Side-chain changes in an antibody Fv against a DUF721 domain-containing protein

The target was a bacterial DUF721 domain-containing protein.

Target sequence: MSRKMILKSQQAILKEDICRMLDSFLIGTVAKPPSMSGYNLTTKVEGKTVTLYVRKDLVPMALEMSNRYKSLWKLFQALSKINWELLKLEHE

Starting Fv, numbered sequentially along each chain: VH: QVQLVQSGAEVKKPGASVKVSCKASGYTFDDYSINWVRQAPGQGLEWMGDIFPEDSDTQYDKKFQGRVTMTRDTSISTAYMELSRLRSDDTAVYYCARLEMDKKGHLSFDVWGQGTTVTVSS VL: DIQMTQSPSFLSASVGDRVTITCRASQGINDLLAWYQQKPEKAPKRLIYAASKLQSGVPSRFSGSGSGTEFTLTISSLQPEDFATYYCQQGFLNPLTFGQGTKLEIK

Modelled complex:
Amino acid sequence: MSRKMILKSQQAILKEDICRMLDSFLIGTVAKPPSMSGYNLTTKVEGKTVTLYVRKDLVPMALEMSNRYKSLWKLFQALSKINWELLKLEHE
Amino acid sequence: QVQLVQSGAEVKKPGASVKVSCKASGYTFDDYSINWVRQAPGQGLEWMGDIFPEDSDTQYDKKFQGRVTMTRDTSISTAYMELSRLRSDDTAVYYCARLEMDKKGHLSFDVWGQGTTVTVSS
Amino acid sequence: DIQMTQSPSFLSASVGDRVTITCRASQGINDLLAWYQQKPEKAPKRLIYAASKLQSGVPSRFSGSGSGTEFTLTISSLQPEDFATYYCQQGFLNPLTFGQGTKLEIK
């Protein structure tokens, strides 16, 4: 068992987990501002803040999908770290 | 059969170093990495680092980077952990453990050494 | 780093009770979780790996479940030899990390 073999195994697991999340995430924050009666999705498009009203019956799913993006981002960071370690091992 | 046997208890003064040995038997030493985990009195388990047998590839937790050195000697199936510049909060039981990876890549420690108590006191 | 949080930190129960210990990861770890039992002055012993797979030689009253961020260890009928400290451990990313432990005492 080598560190490269472990890293490759972890890479495969991360890729599979990421793939499962790709059709069910939202980039941004779903929240009810203090001054408003409903929930908004606040995100950025090409560097500009965009605010979208979230229909009441969609709020639970939108919250879950926004949280899923936070999880997805952590998986991308983990995958990048693994790829960096593999790059170093392959050029020793 | 599969067994990790560690060296005996150590009493050290602050500023000293300690080197703990971990002798493996009952399996092919070069097939598994050895990991080191410590446990301060009344506290939980803390991963310190690992060493892979083939190229002595090591990785250390940030907390120990610069103070810990993990080595191995394949000819006697023995791994070593050396911790330098000891201080009183390094008082702990130090374990070696064999890392197992199952077919799906799940990582955990299937075999543990008996532990080595290191006491750091003035 | 992935933080592992166990609940409760301390548990008192009687022989024959059903006991559940919870472990939460700070991010998804798939099913890459192991459980260990540690008795006083002894090394940890692996009970469960891959979240739910029982180590050979471990009594069937021990079981594990969960995936993602939430995991449980269950002892279906507590025996006197089961009082110990229990740790979860994520095997997903270095540094490998443990929960803070759950000390199980017999009433």
């Amino acid at each position: 068992m080598s560190r490269k073999m472990i890293l490759k195994s972890q890479q495969a697991i991360l890729k599979e987990d990421i793939c499962r999340m790709l059709d069910s995430f939202l980039i941004g924050t779903v929240a009810k501002p203090p001054s408003m009666s409903g929930y908004n999705l606040t995100t950025k498009v090409e560097g500009k803040t965009v605010t979208l009203y979230v229909r009441k019956d969609l709020v639970p799913m939108a919250l879950e999908m926004s949280n899923r993006y936070k999880s997805l981002w952590k998986l991308f960071q983990a995958l990048s770290k693994i790829n960096w370690e593999l790059l170093k091992l392959e050029h020793e | 059969q599969v067994q990790l046997v560690q060296s005996g208890a150590e009493v050290k003064k602050p500023g000293a170093s300690v080197k703990v040995s971990c002798k493996a038997s009952g399996y092919t030493f070069d097939d598994y990495s050895i990991n080191w985990v410590r446990q301060a009195p009344g506290q939980g388990l803390e991963w310190m680092g690992d060493i892979f047998p083939e190229d002595s590839d090591t990785q250390y937790d940030k907390k120990f980077q610069g103070r810990v050195t993990m080595t191995r000697d394949t000819s006697i199936s023995t791994a070593y952990m050396e911790l330098s510049r000891l201080r009183s909060d390094d008082t702990a039981v130090y374990y070696c453990a064999r890392l197992e990876m199952d077919k799906k890549g799940h990582l955990s420690f299937d075999v543990w050494g008996q532990g080595t108590t290191v006491t750091v006191s003035s | 780093d992935i933080q592992m949080t166990q609940s409760p930190s301390f548990l008192s129960a009687s022989v024959g009770d059903r006991v559940t210990i919870t472990c939460r990861a700070s991010q998804g770890i798939n099913d890459l979780l192991a459980w260990y039992q540690q008795k006083p002055e002894k090394a940890p012993k692996r009970l469960i790996y891959a979240a739910s797979k029982l180590q050979s030689g471990v009594p069937s009253r021990f079981s594990g479940s969960g995936s993602g961020t939430e995991f449980t260890l269950t002892i279906s009928s507590l025996q006197p030899e089961d009082f110990a400290t229990y740790y979860c451990q994520q095997g997903f990313l270095n540094p490998l990390t443990f929960g803070q432990g759950t000390k199980l005492e017999i009433k």

All structures and binding effects described here were computed, and would need to be confirmed by experiment.

With heavy-chain Ser33 to Tyr, heavy-chain Leu99 to Ile and light-chain Leu93 to Arg in place, predicted binding fell sharply. Heavy-chain Ser33 had grazed target Met1, against which Leu99 packed, while light-chain Leu93 had rested on target Ala78 and Ile82. The mutant could not be placed reliably on the target. Crowding near Met1 or a charge on the nonpolar patch might have been responsible. The starting Fv remained the working design, the basis for each mutant until one improved on it.

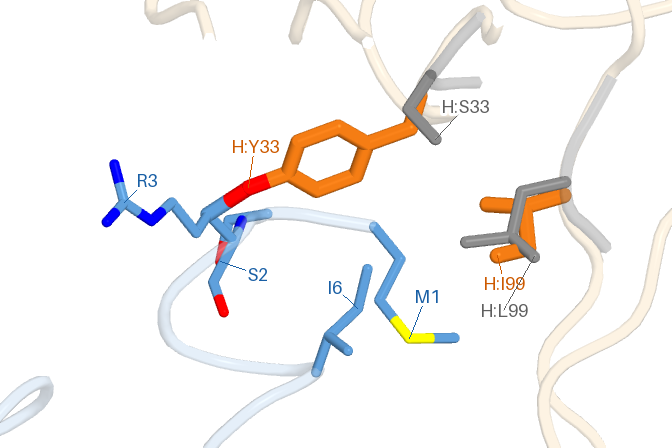
Heavy-chain Ser33 to Tyr and Leu99 to Ile near target Met1, Ser2, Arg3 and Ile6, with old side chains gray, new ones orange and target residues blue. Here and below, any dashes link polar atoms that lie close in one sampled model; the discussion ignores those that don't recur across predictions.

When light-chain Gln27 to Tyr was introduced, the computed verdict for binding was impairment. Glutamine had lain against target Lys74, and no dependable arrangement emerged with tyrosine. A rigid ring may have fitted beside the lysine less easily than a slim, flexible amide side chain.

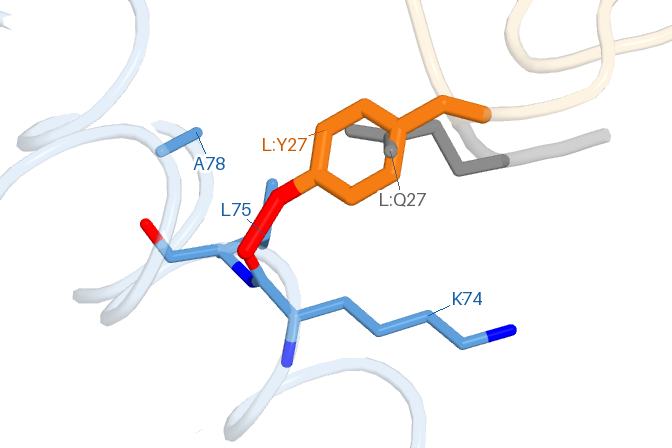
Light-chain Gln27 to Tyr, with target Lys74, Leu75 and Ala78.

For heavy-chain Asp57 to Glu, heavy-chain Met101 to Thr and light-chain Asn30 to Phe, the binding prediction was unfavorable. Heavy-chain Asp57 had formed a salt bridge with target Arg3, and heavy-chain Met101 had packed against target Met1 and Ile6. Light-chain Asn30 had touched target Ile13 and hydrogen-bonded to Asp17, a bond that a phenylalanine side chain cannot make. The mutant's placement was uncertain, however, and any of the changes could have contributed.

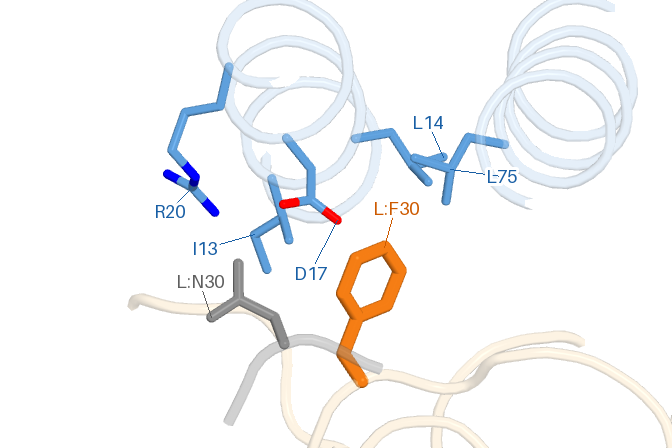
Light-chain Asn30 to Phe, with target Ile13, Leu14, Asp17, Arg20 and Leu75.

With light-chain Phe92 to Trp in place, modelled binding fell. Phenylalanine had covered target Ile13 and Leu14 while its backbone hydrogen-bonded to target Gln10. Tryptophan kept the aromatic character but gave no trustworthy complex, which suggested that this helical surface was sensitive to the size and shape of the ring.

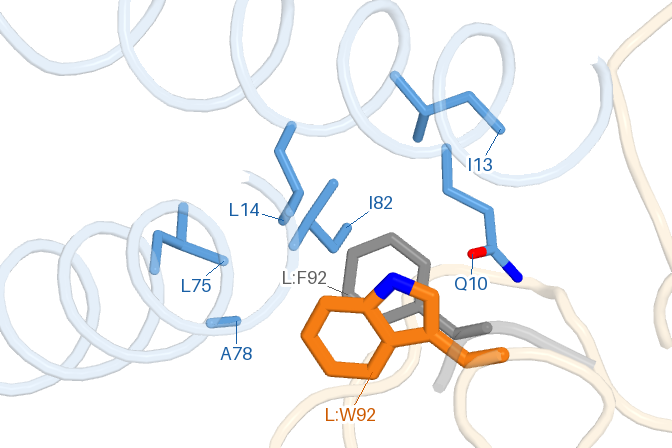
Light-chain Phe92 to Trp, with target Gln10, Ile13, Leu14, Leu75, Ala78 and Ile82.

When heavy-chain Thr58 to Ser was introduced, the prediction was essentially no change in binding. Both residues only brushed target Arg3, so the threonine methyl group probably mattered little. Heavy-chain Phe52 lost its packing against target Met1 without evident cost. The working design kept threonine.

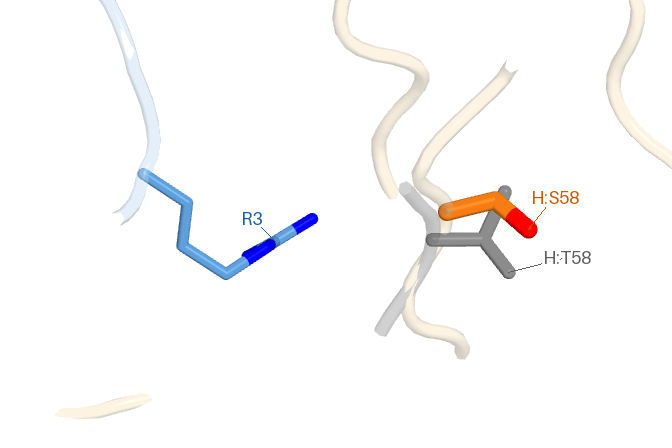
Heavy-chain Thr58 to Ser beside target Arg3.

For heavy-chain Leu99 to Trp, heavy-chain Gly105 to Leu and light-chain Phe92 to Val, the computed binding verdict was strongly unfavorable. The heavy-chain changes added bulk where leucine had met target Met1 and glycine had skirted target Ser9 and Ile13. The light-chain change removed the ring lying over target Ile13 and Leu14. Both crowding and lost packing were plausible, but there was no reliable structure to distinguish them.

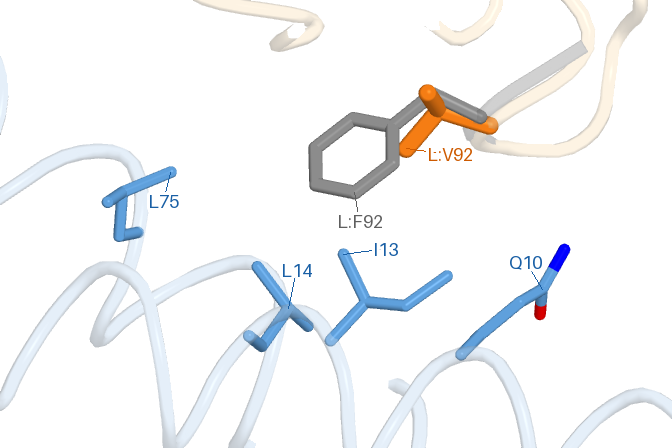
Light-chain Phe92 to Val, laid onto the working design's pose, with target Gln10, Ile13, Leu14 and Leu75.

With heavy-chain Asp57 to Gln, heavy-chain Met101 to Leu and light-chain Leu93 to Ser in place, predicted binding dropped steeply. Glutamine removed a charge that had paired with target Arg3, leucine put a branched side chain where methionine had met target Met1 and Ile6, and serine offered little nonpolar surface to target Ala78 and Ile82. The new contacts could not be established, nor the loss assigned to one change.

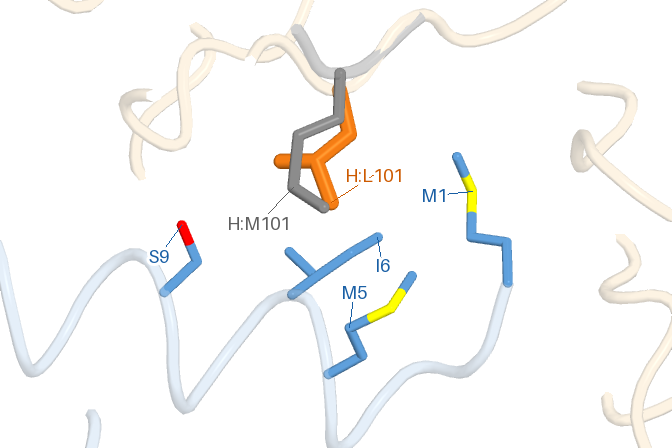
Heavy-chain Met101 to Leu, with target Met1, Met5, Ile6 and Ser9.

When heavy-chain Gln59 to Asp was introduced, the modelled verdict for binding was little or no change. Glutamine had hydrogen-bonded to target Arg3, whereas the shorter aspartate made no lasting contact despite its complementary charge. The salt bridges from heavy-chain Asp50 and Asp57 to that arginine also disappeared, as did the packing of heavy-chain Phe52 against target Met1. These losses did not explain the level outcome, and the change was not kept.

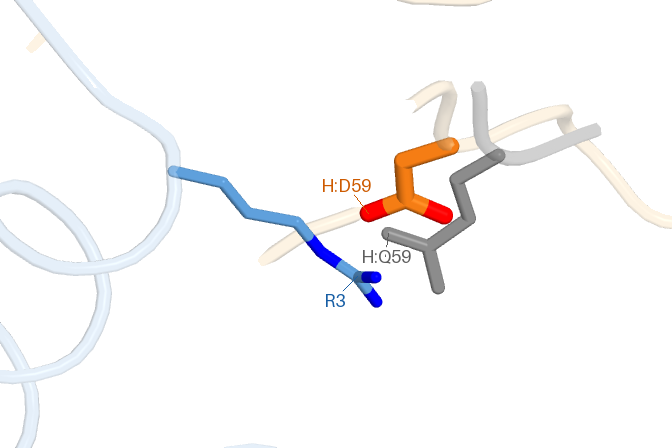
Heavy-chain Gln59 to Asp beside target Arg3.

For heavy-chain Asp30 to Gly, heavy-chain Asp50 to Ser and light-chain Asn30 to Leu, the predicted effect on binding was unfavorable. Heavy-chain Asp30 had scarcely reached target Met1, but heavy-chain Asp50 had formed a salt bridge with target Arg3, and light-chain Asn30 a hydrogen bond with target Asp17. Giving up those polar pairings was a likely cause, although the mutant's position on the target remained unresolved.

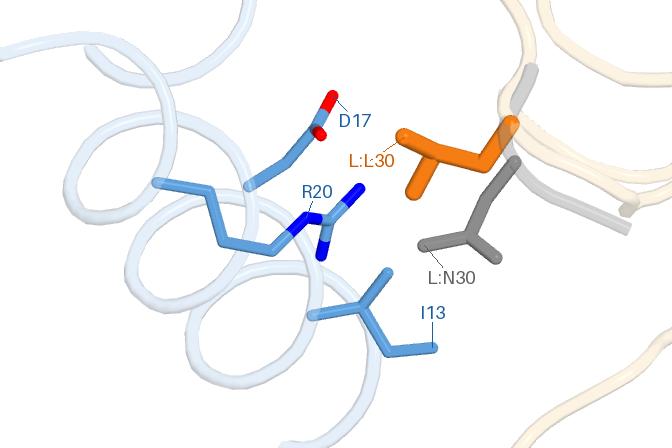
Light-chain Asn30 to Leu, with target Ile13, Asp17 and Arg20.

With heavy-chain Pro53 to Thr in place, computed binding rose. Proline had only grazed target Met1, and threonine made no persistent contact, so the benefit appeared indirect. Heavy-chain Glu54 gained a hydrogen bond to the backbone of target Met1, while heavy-chain Asp31 lost its backbone hydrogen bond to that residue and heavy-chain Leu99 its packing against it. Removing the proline ring may have freed the second heavy-chain loop to settle against the start of the target chain. This mutant became the working design.

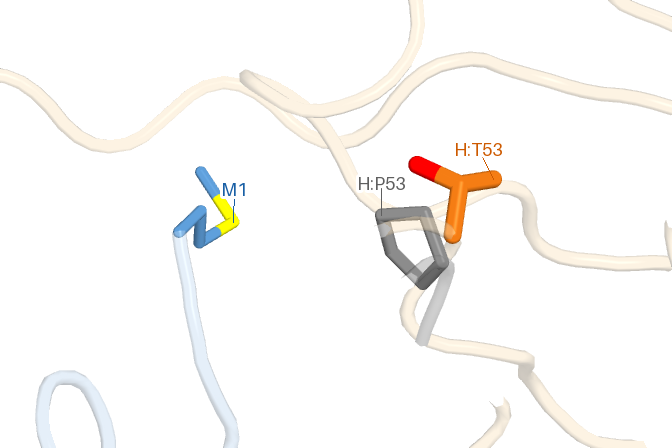
Heavy-chain Pro53 to Thr near target Met1.

When heavy-chain Lys104 to Val, light-chain Phe92 to Val and light-chain Asn94 to Asp were introduced, the predicted verdict for binding was severe impairment. The lysine had made only glancing contact with target Ile13, as had the asparagine with target Arg3 and Gln10. Loss of the phenylalanine ring from target Ile13 and Leu14 was therefore the natural suspect, but that change was not isolated and no credible complex was obtained.

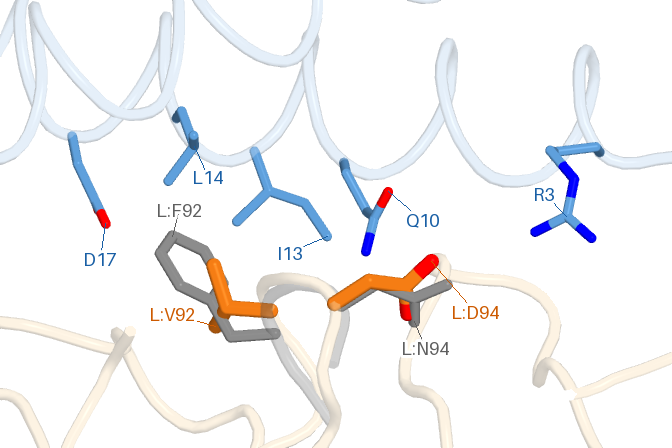
Light-chain Phe92 to Val and Asn94 to Asp, with target Arg3, Gln10, Ile13, Leu14 and Asp17.

For heavy-chain His106 to Arg, light-chain Leu32 to Phe and light-chain Asn94 to Tyr, the computed binding verdict was favorable. Neither histidine nor arginine held a steady contact with the target. Phenylalanine packed against target Ile13 as leucine had, perhaps offering a broader face, and tyrosine lightly touched target Ile6, Gln10 and Lys81. Heavy-chain Gln59 lost its hydrogen bond to target Arg3, and light-chain Leu93 its contact with target Ile82. The contacts gave no clear account of the gain, and all three changes passed into the working design.

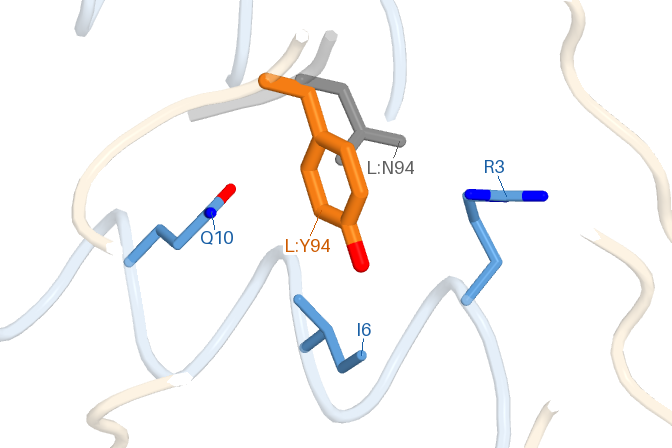
Light-chain Asn94 to Tyr, with target Arg3, Ile6 and Gln10.

With heavy-chain Gly105 to Ser in place, predicted binding fell. Glycine had just reached target Ser9 and Ile13, and the new serine hydrogen-bonded to Ser9. Such a bond must repay the cost of stripping water from both partners, and here the side chain may also have disturbed a loop shape that suited glycine.

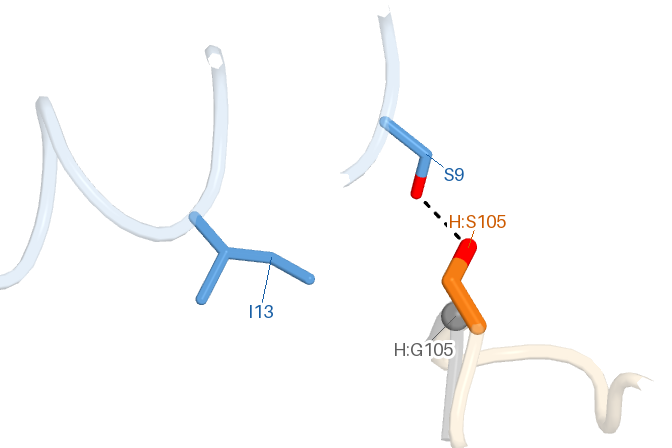
Heavy-chain Gly105 to Ser, with target Ser9 and Ile13.

When heavy-chain Gly105 to Lys was introduced, the modelled verdict for binding was impairment. Lysine lay against target Ser9, which glycine had only skimmed. A small polar residue and a long charged one had thus each added contact and fared worse, suggesting a need for glycine's small size or backbone freedom.

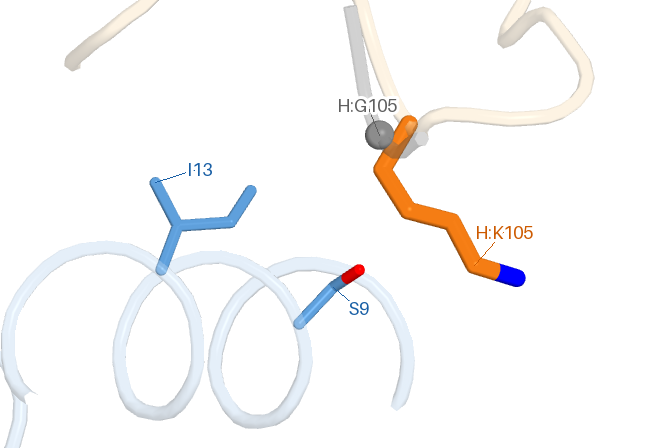
Heavy-chain Gly105 to Lys, with target Ser9 and Ile13.

For light-chain Gln27 to Trp, the binding prediction was strongly unfavorable. Glutamine had packed against target Lys74 alone, whereas tryptophan spread across Lys74, Leu75 and Ala78 on that helix. The wider contact did not explain the loss. Together with the tyrosine mutant, it implied that this position tolerated large aromatic residues poorly.

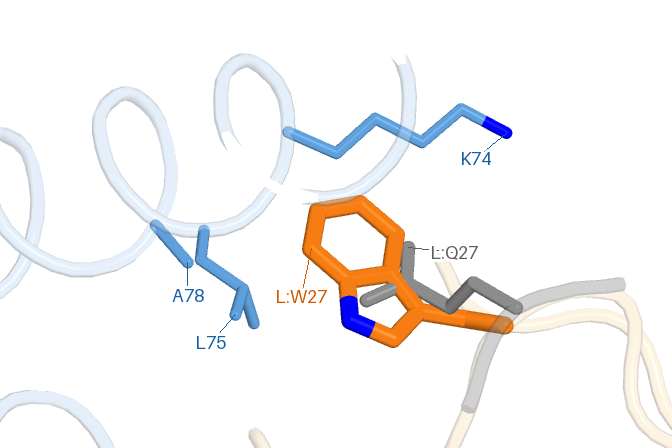
Light-chain Gln27 to Trp, with target Lys74, Leu75 and Ala78.

With light-chain Tyr94 to Asn in place, computed binding rose. The restored asparagine replaced tyrosine's glancing contacts with a hydrogen bond to target Gln10, a natural partner for another amide, although light-chain Phe92 lost its backbone bond to that residue. Heavy-chain Gln59 regained its hydrogen bond to target Arg3, heavy-chain Asp30 bonded backbone to backbone with target Met1, and light-chain Leu93 packed against target Leu14. This mutant became the working design. The earlier gain thus appeared to have come from heavy-chain Arg106, light-chain Phe32 or both, in spite of the tyrosine.

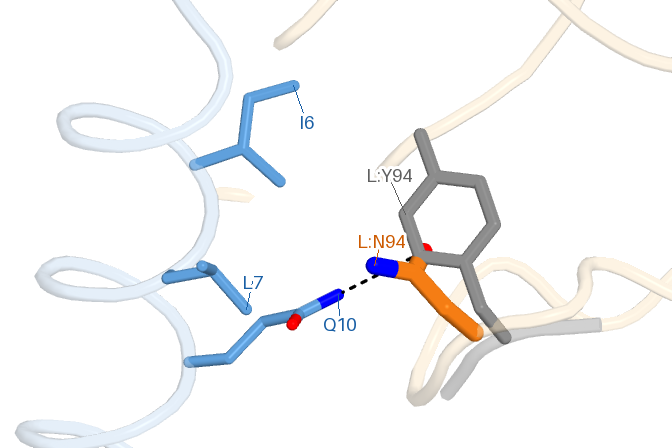
Light-chain Tyr94 to Asn, with target Ile6, Leu7 and Gln10.

When heavy-chain Tyr32 to His was introduced, the predicted verdict for binding was no appreciable change. Either ring made only marginal contact with target Met1, consistent with a peripheral position. Heavy-chain Met101 picked up packing against target Ile6 without clear benefit, and the working design kept tyrosine.

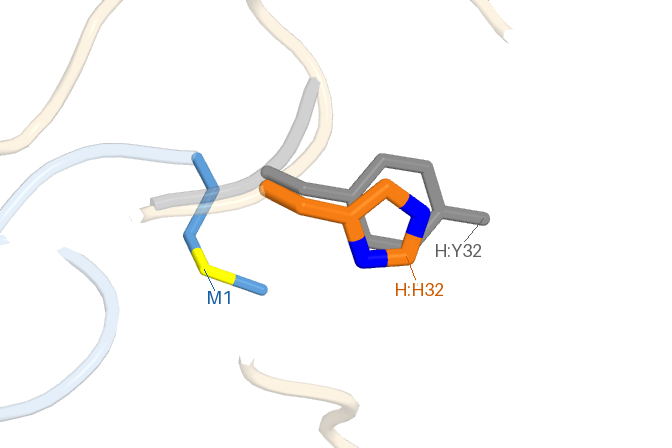
Heavy-chain Tyr32 to His near target Met1.

For heavy-chain Phe52 to Tyr, heavy-chain Met101 to Thr and light-chain Phe32 to Leu, the computed binding verdict was strongly unfavorable. Heavy-chain Phe52 had nestled against target Met1, Ser2, Arg3 and Ile6, heavy-chain Met101 against target Met5, and light-chain Phe32 against target Ile13. An added hydroxyl in a snug site and smaller side chains at the other positions could each have hurt, but the mutant had no well-defined placement and their effects were not separated.

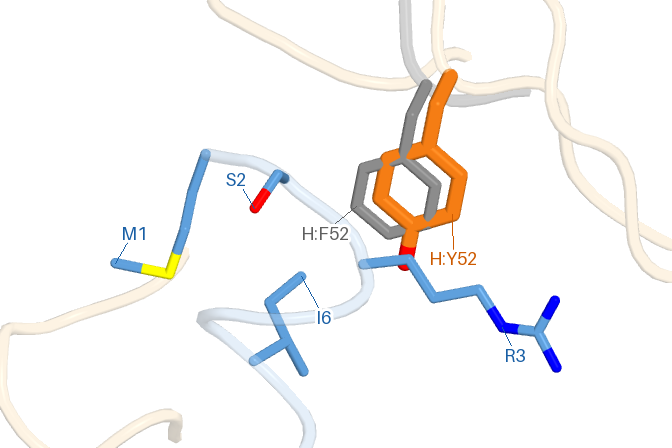
Heavy-chain Phe52 to Tyr, with target Met1, Ser2, Arg3 and Ile6.

The best design overall was the one produced by restoring light-chain Asn94. It differed from the start by heavy-chain Pro53 to Thr, heavy-chain His106 to Arg and light-chain Leu32 to Phe. Its predicted binding was far better than that of the starting Fv, and its interface was modelled with confidence.

Final sequence: VH: QVQLVQSGAEVKKPGASVKVSCKASGYTFDDYSINWVRQAPGQGLEWMGDIFTEDSDTQYDKKFQGRVTMTRDTSISTAYMELSRLRSDDTAVYYCARLEMDKKGRLSFDVWGQGTTVTVSS VL: DIQMTQSPSFLSASVGDRVTITCRASQGINDFLAWYQQKPEKAPKRLIYAASKLQSGVPSRFSGSGSGTEFTLTISSLQPEDFATYYCQQGFLNPLTFGQGTKLEIK

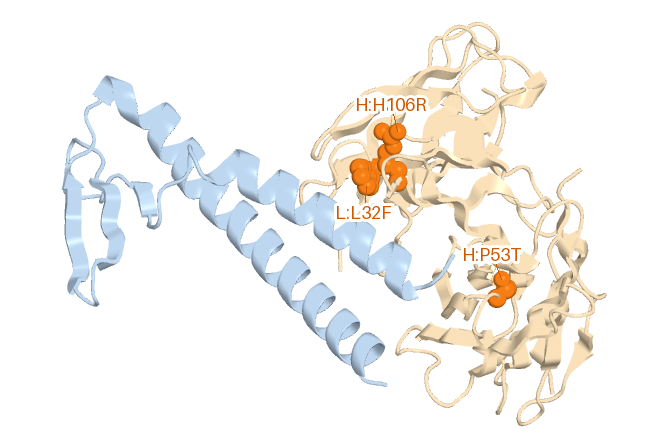
The whole final complex, with the target pale blue, the binder pale orange and side chains that differ from the start as orange spheres.

On the heavy chain, the predictions favored polar and nonpolar partners for the target's first few residues. Heavy-chain Asp50 and Asp57 supplied negative charge to target Arg3, and heavy-chain Gln59 added a hydrogen bond, although an aspartate there that disrupted this network fared about as well. Heavy-chain Phe52 covered target Met1 to Arg3 and Ile6, while heavy-chain Met101 and Leu107 provided nonpolar surface for target Met5 and Ile6, respectively. Heavy-chain Asp30 and Glu54 held the backbone of target Met1, with threonine preferred to proline at heavy-chain position 53.

On the light chain, they favored the hydrophobic Phe32, Phe92 and Leu93 over the patch formed by target Ile13, Leu14 and Ala78. Amide side chains bordered it, with light-chain Asn30, Asn94 and Gln27 meeting target Asp17, Gln10 and Lys74, respectively. The benefit of light-chain Phe32 was never separated from that of heavy-chain Arg106.

The predictions argued against large aromatic residues at light-chain position 27, tryptophan at 92 and tyrosine at 94, and against replacing heavy-chain Gly105. Valine at light-chain position 92, polar residues at 93 and nonpolar residues at 30 also fared poorly, though only in combination with other changes. Added contact alone was no assurance of better predicted binding to this target.